# Antibody mutations against a Cyanovirin-N domain-containing protein

The target is a Cyanovirin-N domain-containing protein from Herpotrichiellaceae.

Target sequence: MVRLRLTNNQTGHGVNAEIPLVNHQQPISQFYASSFDSSGKFMINAAELTADFQGVEVVVNAGGQSVTLTTNQNSKQFNGLVDAAHGSILARKA

Starting Fv, numbered sequentially along each chain: VH: EVQLQQSGAELVRPGASVKLSCTTSGFTITDFVAHWVKQRPEQGLEWIGRLDAYDGDIKYDPKFQGKATITVDTSSNTAYLHLSSLTSEDTAVYYCDGVNWKTITFYWGPGTSVTVSS VL: DIVMTQSPSSLTVTTGEKVTMTCKSSQSYLNSGFQKNFITWYQQKPGQSPKLLIYWTSTRASGVPDRFTGSGSGTDFTLSISGVQAEDLAVYYCQNAYGERLTFGAGTKLELK

This is the structural model for those sequences.
Amino acid sequence: MVRLRLTNNQTGHGVNAEIPLVNHQQPISQFYASSFDSSGKFMINAAELTADFQGVEVVVNAGGQSVTLTTNQNSKQFNGLVDAAHGSILARKA
Amino acid sequence: EVQLQQSGAELVRPGASVKLSCTTSGFTITDFVAHWVKQRPEQGLEWIGRLDAYDGDIKYDPKFQGKATITVDTSSNTAYLHLSSLTSEDTAVYYCDGVNWKTITFYWGPGTSVTVSS
Amino acid sequence: DIVMTQSPSSLTVTTGEKVTMTCKSSQSYLNSGFQKNFITWYQQKPGQSPKLLIYWTSTRASGVPDRFTGSGSGTDFTLSISGVQAEDLAVYYCQNAYGERLTFGAGTKLELK
């Protein structure tokens, strides 16, 4: 498991979730659905590995964008706010 | 009708403590990121800290660590700011402000006046 | 510590003029891996609570008139008011809206002739 935080800096709301290291894409809605807004969107601009990320690679796909997080680059931004409600996460040992 | 409500004015002595409240009306506080802001008479705004009531995450400005404690009671939709060991420097209006992250709606409370006098 | 420096400290203008005020951060977030600026602007009219004007450097809050424009990058940020109106009499504050410390500037007081 790796802990991944997805954040909307416009609101200040962020959510941590534990993501299995299963080396296949997993839907964001599986881990973050409780943080979707009232229109069913999950607007985020940032992703961060917050625990258990030694030797881990995480790719977050959202809004037609992709960010890659590693042990040494454990915090990334998307270009603006993206709707992640239909996005995916790939988490693996690197 | 959707708004923040704050507790009434406080007149307190040096060395005492005070607990200020901020209640969400028209939505649950678990959908809210609450900030506390201090404004001394005729002065600017100082950020004290914030609470994301969804998971209880709290951050403080280092200048207020040891002075301020933020708590929440989700069953009453109320966030609290506890100020300890009051001095004249703590005389200010204390605002609760923030955002409902589900509706993307921003609110400022009316402020609570705290006066510390001997 | 992040310091937010606003200038000028006060302005006196007539209605209809364009007003520009600045906010300078002691730190640049563009060089720390972020691609967007994180500045929030507030308006505080006499005797009132602050009101959100601009967040994410340039996004107007709901109900904020088009005459208010936020811009900037790096360490230098600007709030502009095109065609100042009498109801714009206020103090304007910027705030760093990124990270774990959300520092306010000292404010710019807008006065009308």
């Amino acid at each position: 498991m790796v802990r991944l935080r997805l954040t909307n800096n416009q609101t200040g709301h962020g959510v941590n979730a534990e993501i299995p290291l299963v080396n296949h894409q997993q839907p964001i809605s599986q881990f973050y659905a409780s943080s979707f807004d009232s229109s069913g969107k999950f607007m985020i601009n940032a992703a961060e590995l917050t625990a258990d990320f030694q030797g881990v690679e995480v790719v977050v796909n959202a809004g037609g964008q992709s960010v890659t997080l590693t042990t040494n680059q454990n915090s990334k931004q998307f270009n603006g706010l993206v709707d992640a409600a239909h996005g995916s996460i790939l988490a693996r040992k690197a | 009708e959707v708004q923040l409500q704050q507790s009434g004015a406080e007149l307190v002595r040096p060395g005492a403590s005070v607990k200020l409240s901020c209640t969400t009306s028209g939505f649950t506080i678990t959908d809210f990121v609450a900030h506390w802001v201090k404004q001394r008479p005729e002065q600017g705004l100082e950020w004290i800290g914030r609470l994301d009531a969804y998971d209880g995450d709290i951050k403080y400005d280092p200048k207020f660590q040891g002075k301020a404690t933020i708590t929440v009671d989700t069953s009453s939709n109320t966030a609290y700011l506890h100020l300890s060991s009051l001095t004249s420097e703590d005389t200010a209006v204390y605002y609760c402000d923030g955002v409902n992250w589900k509706t993307i709606t921003f609110y400022w409370g009316p402020g609570t006046s705290v006066t510390v006098s001997s | 510590d992040i310091v937010m420096t606003q200038s000028p400290s006060s302005l006196t203008v007539t209605t209809g003029e364009k007003v520009t005020m600045t906010c300078k951060s002691s730190q640049s977030y563009l060089n720390s891996g972020f691609q967007k600026n994180f500045i929030t602007w507030y308006q505080q009219k006499p005797g009132q609570s602050p009101k959100l004007l601009i967040y994410w450097t340039s996004t107007r809050a709901s109900g904020v008139p088009d005459r208010f424009t936020g811009s900037g990058s790096g360490t230098d940020f600007t709030l502009s008011i095109s065609g100042v109106q009498a109801e714009d009499l206020a103090v304007y504050y910027c705030q760093n809206a990124y990270g774990e410390r959300l520092t306010f500037g000292a404010g710019t007081k807008l006065e009308l002739k």

All structures and binding effects here are predictions from computer models, not measurements.

## Round 1: light-chain S32R

Light-chain Ser32, in CDR-L1, has no lasting contact with the target. With S32R, predicted binding is essentially unchanged, and the starting design remains the incumbent. The arginine finds no steady partner either, although light-chain Phe38 now rests against target Asn45.

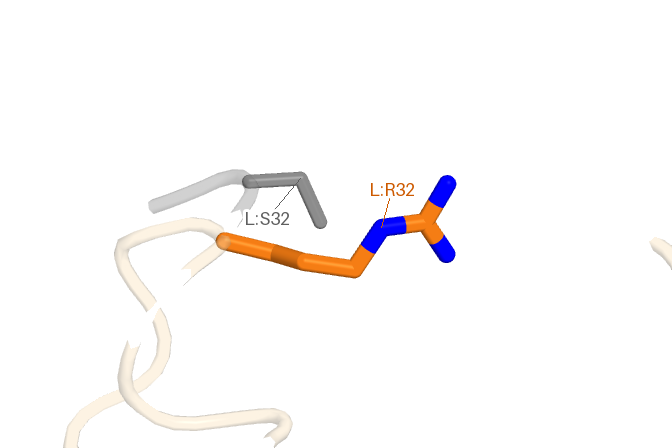
Light-chain S32R, with the old side chain in gray, the new one in orange and no target residue (blue in other close-ups) near enough to draw. In every panel, a dashed line is a polar contact in that particular model; the text counts only contacts that most of the models share.

## Round 2: heavy-chain V99I and light-chain A97N

Heavy-chain Val99, in CDR-H3, sits against target Thr11, while light-chain Ala97, in CDR-L3, only grazes target Asn9. Together, V99I and A97N improve predicted binding, and both enter the incumbent.

Ile99 keeps the Thr11 contact, Asn97 brushes target Asn9 and Gln10, and light-chain Gln35 gains packing and a hydrogen bond with target Gln77. Isoleucine's extra carbon may give a snugger fit, but neither mutation can be credited separately.

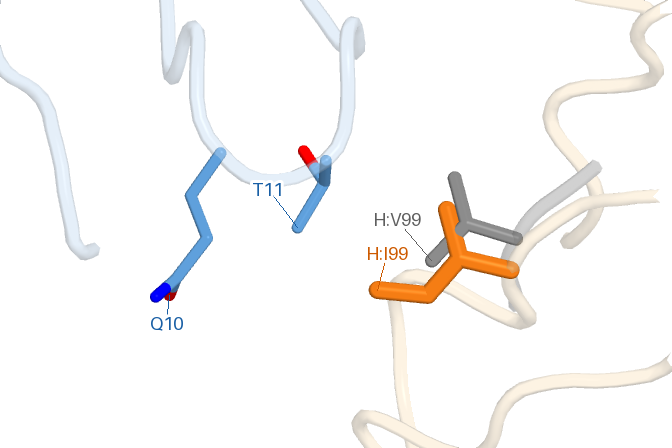
Heavy-chain V99I beside target Gln10 and Thr11.

## Round 3: heavy-chain I99N

I99N puts a polar amide where heavy-chain Ile99 meets target Thr11. The predicted effect is negative, so isoleucine stays.

Asn99 still touches Thr11 and hydrogen-bonds to its backbone. Elsewhere, heavy-chain Lys102 reaches target Asp37, and light-chain Gln35 lets go of target Gln77. The new hydrogen bond probably fails to repay the cost of stripping water from an amide in a spot suited to nonpolar packing.

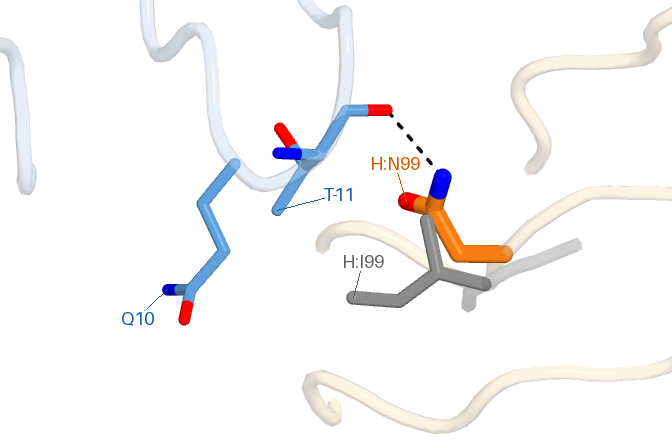
Heavy-chain I99N beside target Gln10 and Thr11.

## Round 4: heavy-chain I99H and T103S

Both mutations fall in CDR-H3, where Ile99 lies against target Thr11 and Thr103 skims target Ser38. Predicted binding is sharply reduced, and neither is kept.

The variant has no reliable modelled pose. A bulky, polar ring at position 99 is a plausible culprit given the asparagine result, but T103S may contribute.

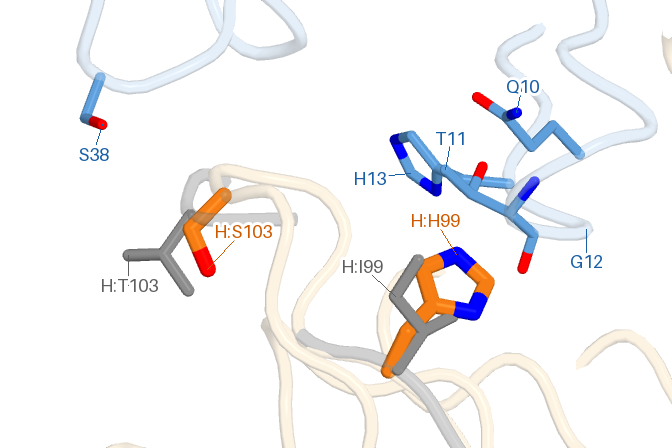
Heavy-chain I99H and T103S laid onto the earlier pose, with target Gln10, Thr11, Gly12, His13 and Ser38.

## Round 5: heavy-chain Y54R

Heavy-chain Tyr54, in CDR-H2, leans on target His13 and hydrogen-bonds to target Ser34. Y54R reduces predicted binding and is dropped.

Arg54 also contacts His13 and bonds to the Ser34 backbone. Light-chain Phe34 picks up target Gly80, while light-chain Gln35 loses target Gln77. A rigid aromatic ring is likely a better partner for the histidine than a flexible, charged chain.

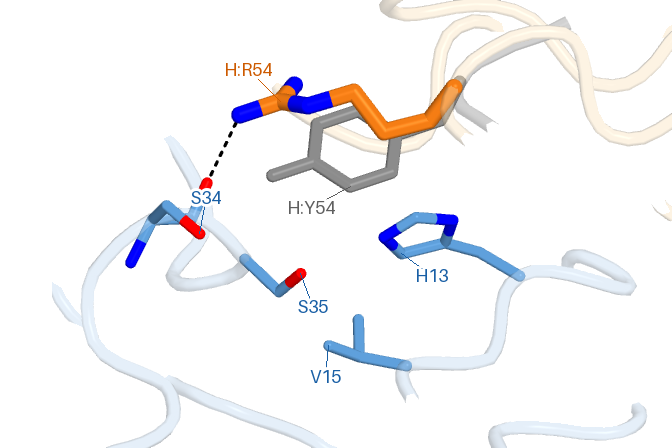
Heavy-chain Y54R with target His13, Val15, Ser34 and Ser35.

## Round 6: heavy-chain W101Q

Heavy-chain Trp101, in CDR-H3, spreads across target Thr11, His13 and Ser35. W101Q has a strongly negative predicted effect, and the incumbent stands.

The variant cannot be placed on the target with confidence. Glutamine can donate a hydrogen bond, as tryptophan can, but lacks the broad, flat surface that presumably anchors this loop.

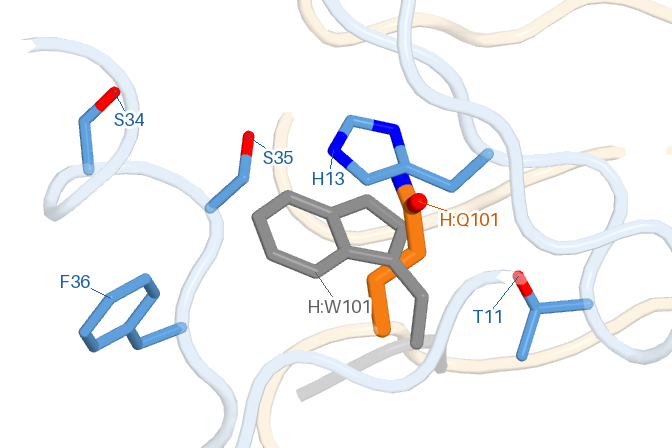
Heavy-chain W101Q laid onto the earlier pose, with target Thr11, His13, Ser34, Ser35 and Phe36.

## Round 7: heavy-chain W101N

W101N replaces the same indole, lying over target Thr11, His13 and Ser35, with a shorter amide. Predicted binding is again greatly reduced, so Trp101 is retained.

Here too, no dependable pose emerges. That both amides fare so poorly suggests a need for the ring's size and hydrophobicity.

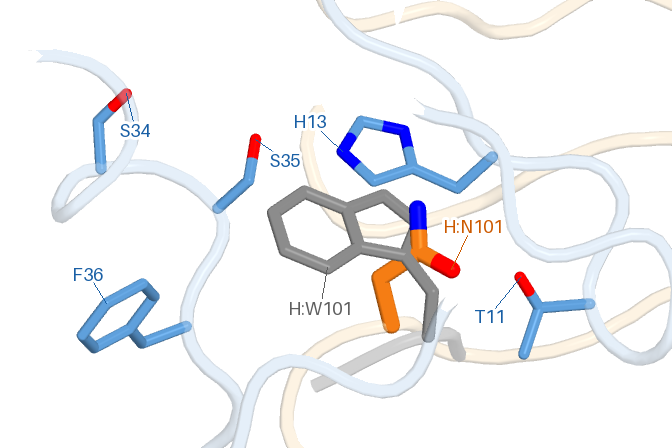
Heavy-chain W101N laid onto the earlier pose, with target Thr11, His13, Ser34, Ser35 and Phe36.

## Round 8: light-chain F34I

Light-chain Phe34, in CDR-L1, makes only glancing contact with target Gln77, Phe78 and Asn79. F34I leaves predicted binding about the same and is not adopted.

Ile34 settles against Gln77, and light-chain Gln35 moves from Gln77 to Asn79. Gln35 thus loses its hydrogen bond at no evident cost, so that loss alone is a weak explanation for rounds 3 and 5.

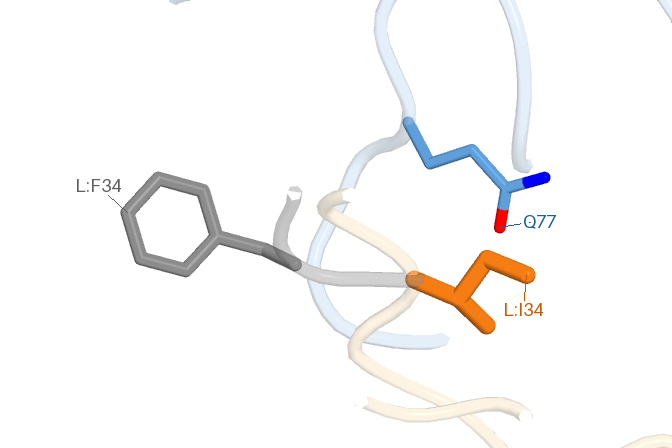
Light-chain F34I near target Gln77, with the old binder laid onto the new pose.

## Round 9: heavy-chain V33T

Heavy-chain Val33, in CDR-H1, covers target Gly12 and His13, and V33T exchanges one of its methyl groups for a hydroxyl. The predicted effect is negative, and valine stays.

Thr33 touches Thr11 and Gly12 and hydrogen-bonds to the Thr11 backbone, but gives up His13. Light-chain Gln35 again leaves target Gln77. As at position 99, a polar bond to this backbone seems a poor trade for nonpolar contact.

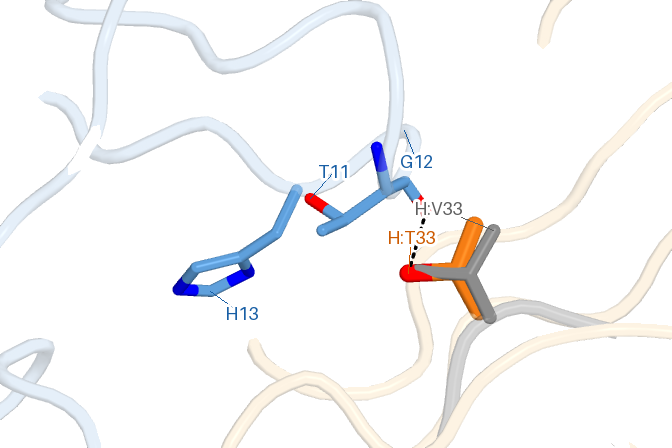
Heavy-chain V33T with target Thr11, Gly12 and His13.

## Round 10: heavy-chain D57F

Heavy-chain Asp57, in CDR-H2, forms a salt bridge with target Arg5. D57F improves predicted binding and joins the incumbent.

The pose shifts, with Phe57 lying against target Arg5 and Thr50. Heavy-chain Asp52 now pairs with Arg5, heavy-chain Lys59 forms a salt bridge with target Glu48, and light-chain Trp56 hydrogen-bonds to the target Gln10 backbone. In exchange, heavy-chain Tyr54 and Lys102 lose hydrogen bonds to target Ser34 and Ser38, respectively, and heavy-chain Trp101 leaves target Ser35.

Aromatic rings pack well against arginine. The gain probably comes from adding that surface while a neighbor takes over the charge pairing, though the whole rearrangement may matter.

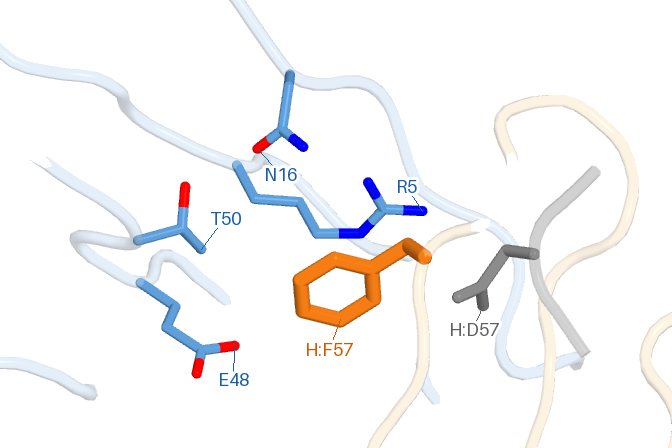
Heavy-chain D57F with target Arg5, Asn16, Glu48 and Thr50.

## Round 11: light-chain S32R

S32R returns in the shifted pose, where light-chain Ser32 still has no steady target partner. Predicted binding is unchanged, and serine stays. Light-chain Gln35 adds a hydrogen bond from its own backbone to target Asn79, but Arg32 remains unengaged, apparently too peripheral to matter.

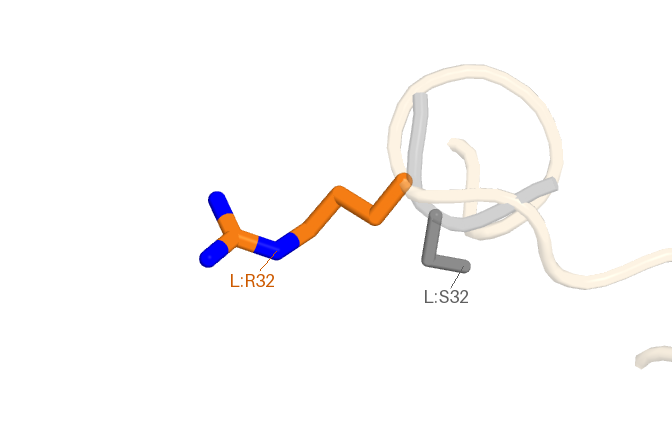
Light-chain S32R, with no target residue near enough to draw.

## Round 12: light-chain F34M

Light-chain Phe34 now rests on target Gln77, Phe78 and Asn79. The predicted effect of F34M is neutral, leaving the incumbent in place. Met34 holds only Gln77, so the ring's wider footprint appears to add little, consistent with the isoleucine result.

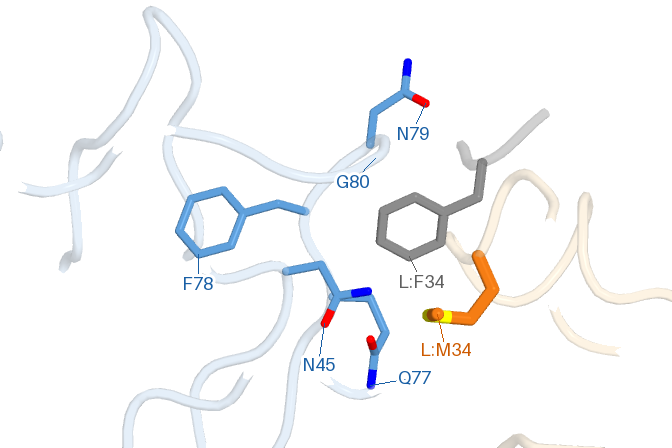
Light-chain F34M with target Asn45, Gln77, Phe78, Asn79 and Gly80.

## Round 13: heavy-chain V33Y and K59N

Heavy-chain Val33 sits on target Gly12 and His13, and heavy-chain Lys59, in CDR-H2, pairs with target Glu48. Combining V33Y with K59N reduces predicted binding severely, and both are discarded.

The model offers no trustworthy pose to inspect. Tyrosine may be too large for the close approach to Gly12, and asparagine cannot form the salt bridge. Either or both could be responsible.

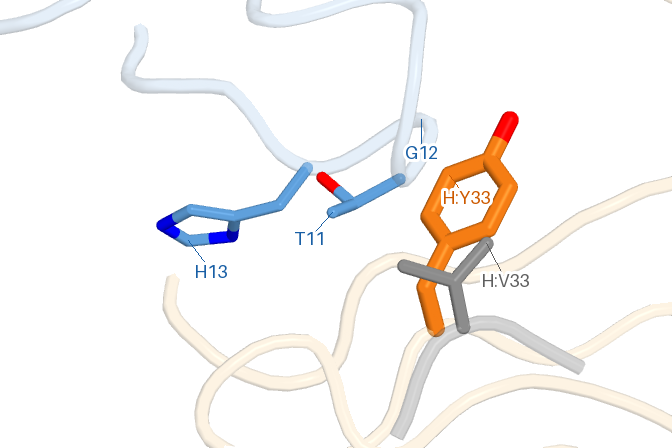
Heavy-chain V33Y with target Thr11, Gly12 and His13.

## Round 14: light-chain Y98N

Light-chain Tyr98, in CDR-L3, lies against target Gln77. With Y98N, predicted binding is improved, and this variant becomes the incumbent.

Asn98 hydrogen-bonds to Gln77 through its own backbone, and neighboring light-chain Asn97 now bonds to the target Asn9 backbone. Since neither bond uses the new side chain, the likely benefit is that removing the ring lets the loop settle against this polar surface.

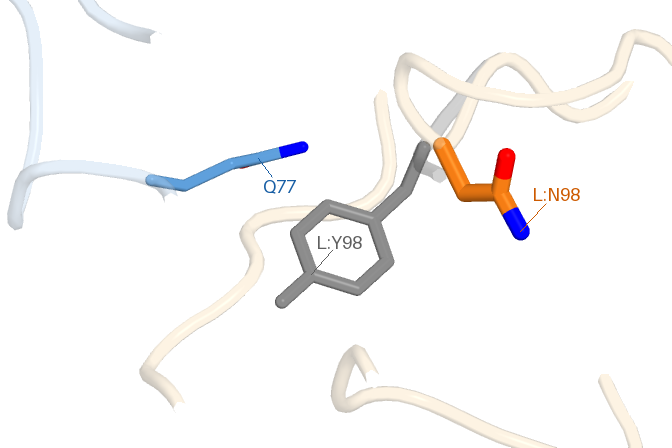
Light-chain Y98N beside target Gln77.

## Round 15: light-chain F38Y

Light-chain Phe38, in CDR-L1, contacts target Gln10, and F38Y adds a hydroxyl to its ring. Predicted binding barely moves, so phenylalanine is kept. Tyr38 preserves the Gln10 contact and hydrogen-bonds to target Asn45, a bond that may merely replace one to water.

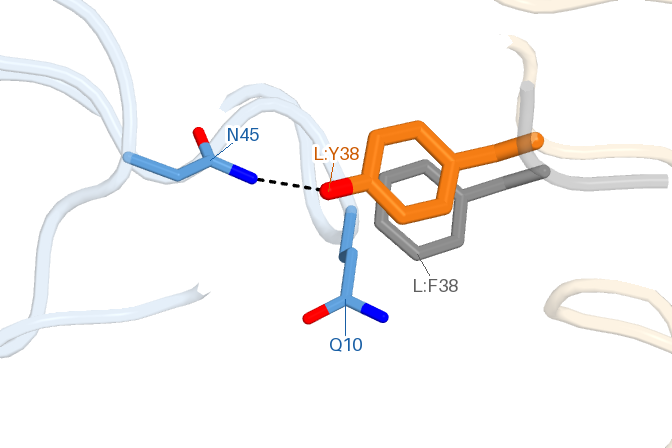
Light-chain F38Y with target Gln10 and Asn45.

## What this target wants from a binder

The best design comes from round 14 and carries heavy-chain D57F and V99I with light-chain A97N and Y98N. Its predicted binding is greatly improved over the start, and its interface is modelled with confidence.

Final Fv: VH: EVQLQQSGAELVRPGASVKLSCTTSGFTITDFVAHWVKQRPEQGLEWIGRLDAYDGFIKYDPKFQGKATITVDTSSNTAYLHLSSLTSEDTAVYYCDGINWKTITFYWGPGTSVTVSS VL: DIVMTQSPSSLTVTTGEKVTMTCKSSQSYLNSGFQKNFITWYQQKPGQSPKLLIYWTSTRASGVPDRFTGSGSGTDFTLSISGVQAEDLAVYYCQNNNGERLTFGAGTKLELK

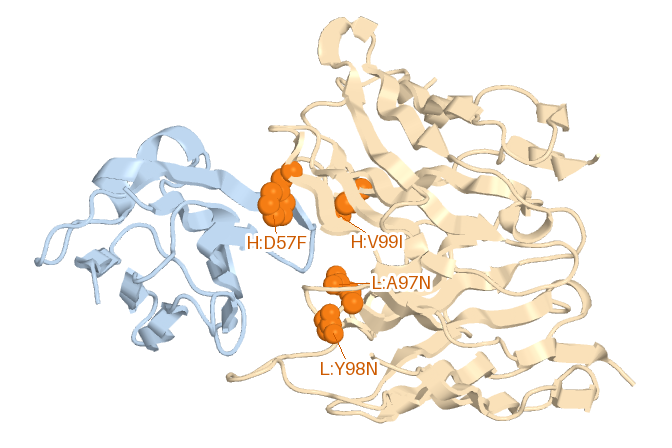
The final complex, with the target in pale blue, the binder in pale orange and side chains that differ from the start as orange spheres.

The predictions favor nonpolar cover for target Thr11, Gly12 and His13: compact aliphatic side chains at heavy-chain 33 and 99, tyrosine at 54 and, most clearly, tryptophan at 101. Around target Arg5 and Thr50, they favor an aromatic ring at heavy-chain 57, with heavy-chain Asp52 and Asp55 pairing with the arginine and Lys59 with target Glu48.

On the light chain, Phe38 and Trp56 contact target Gln10, while the favored asparagines at 97 and 98 meet target Asn9 and Gln77. Light-chain positions 32, 34 and 38 tolerate the mutations tried without benefit. Light-chain Glu100 lies near target Glu48, a possible repulsion that remains untested.

The predictions argue against shrinking heavy-chain Trp101, putting arginine at heavy-chain 54, or trading nonpolar packing at heavy-chain 33 and 99 for hydrogen bonds. Large rings at those last two positions are also suspect, though they appear only alongside other mutations.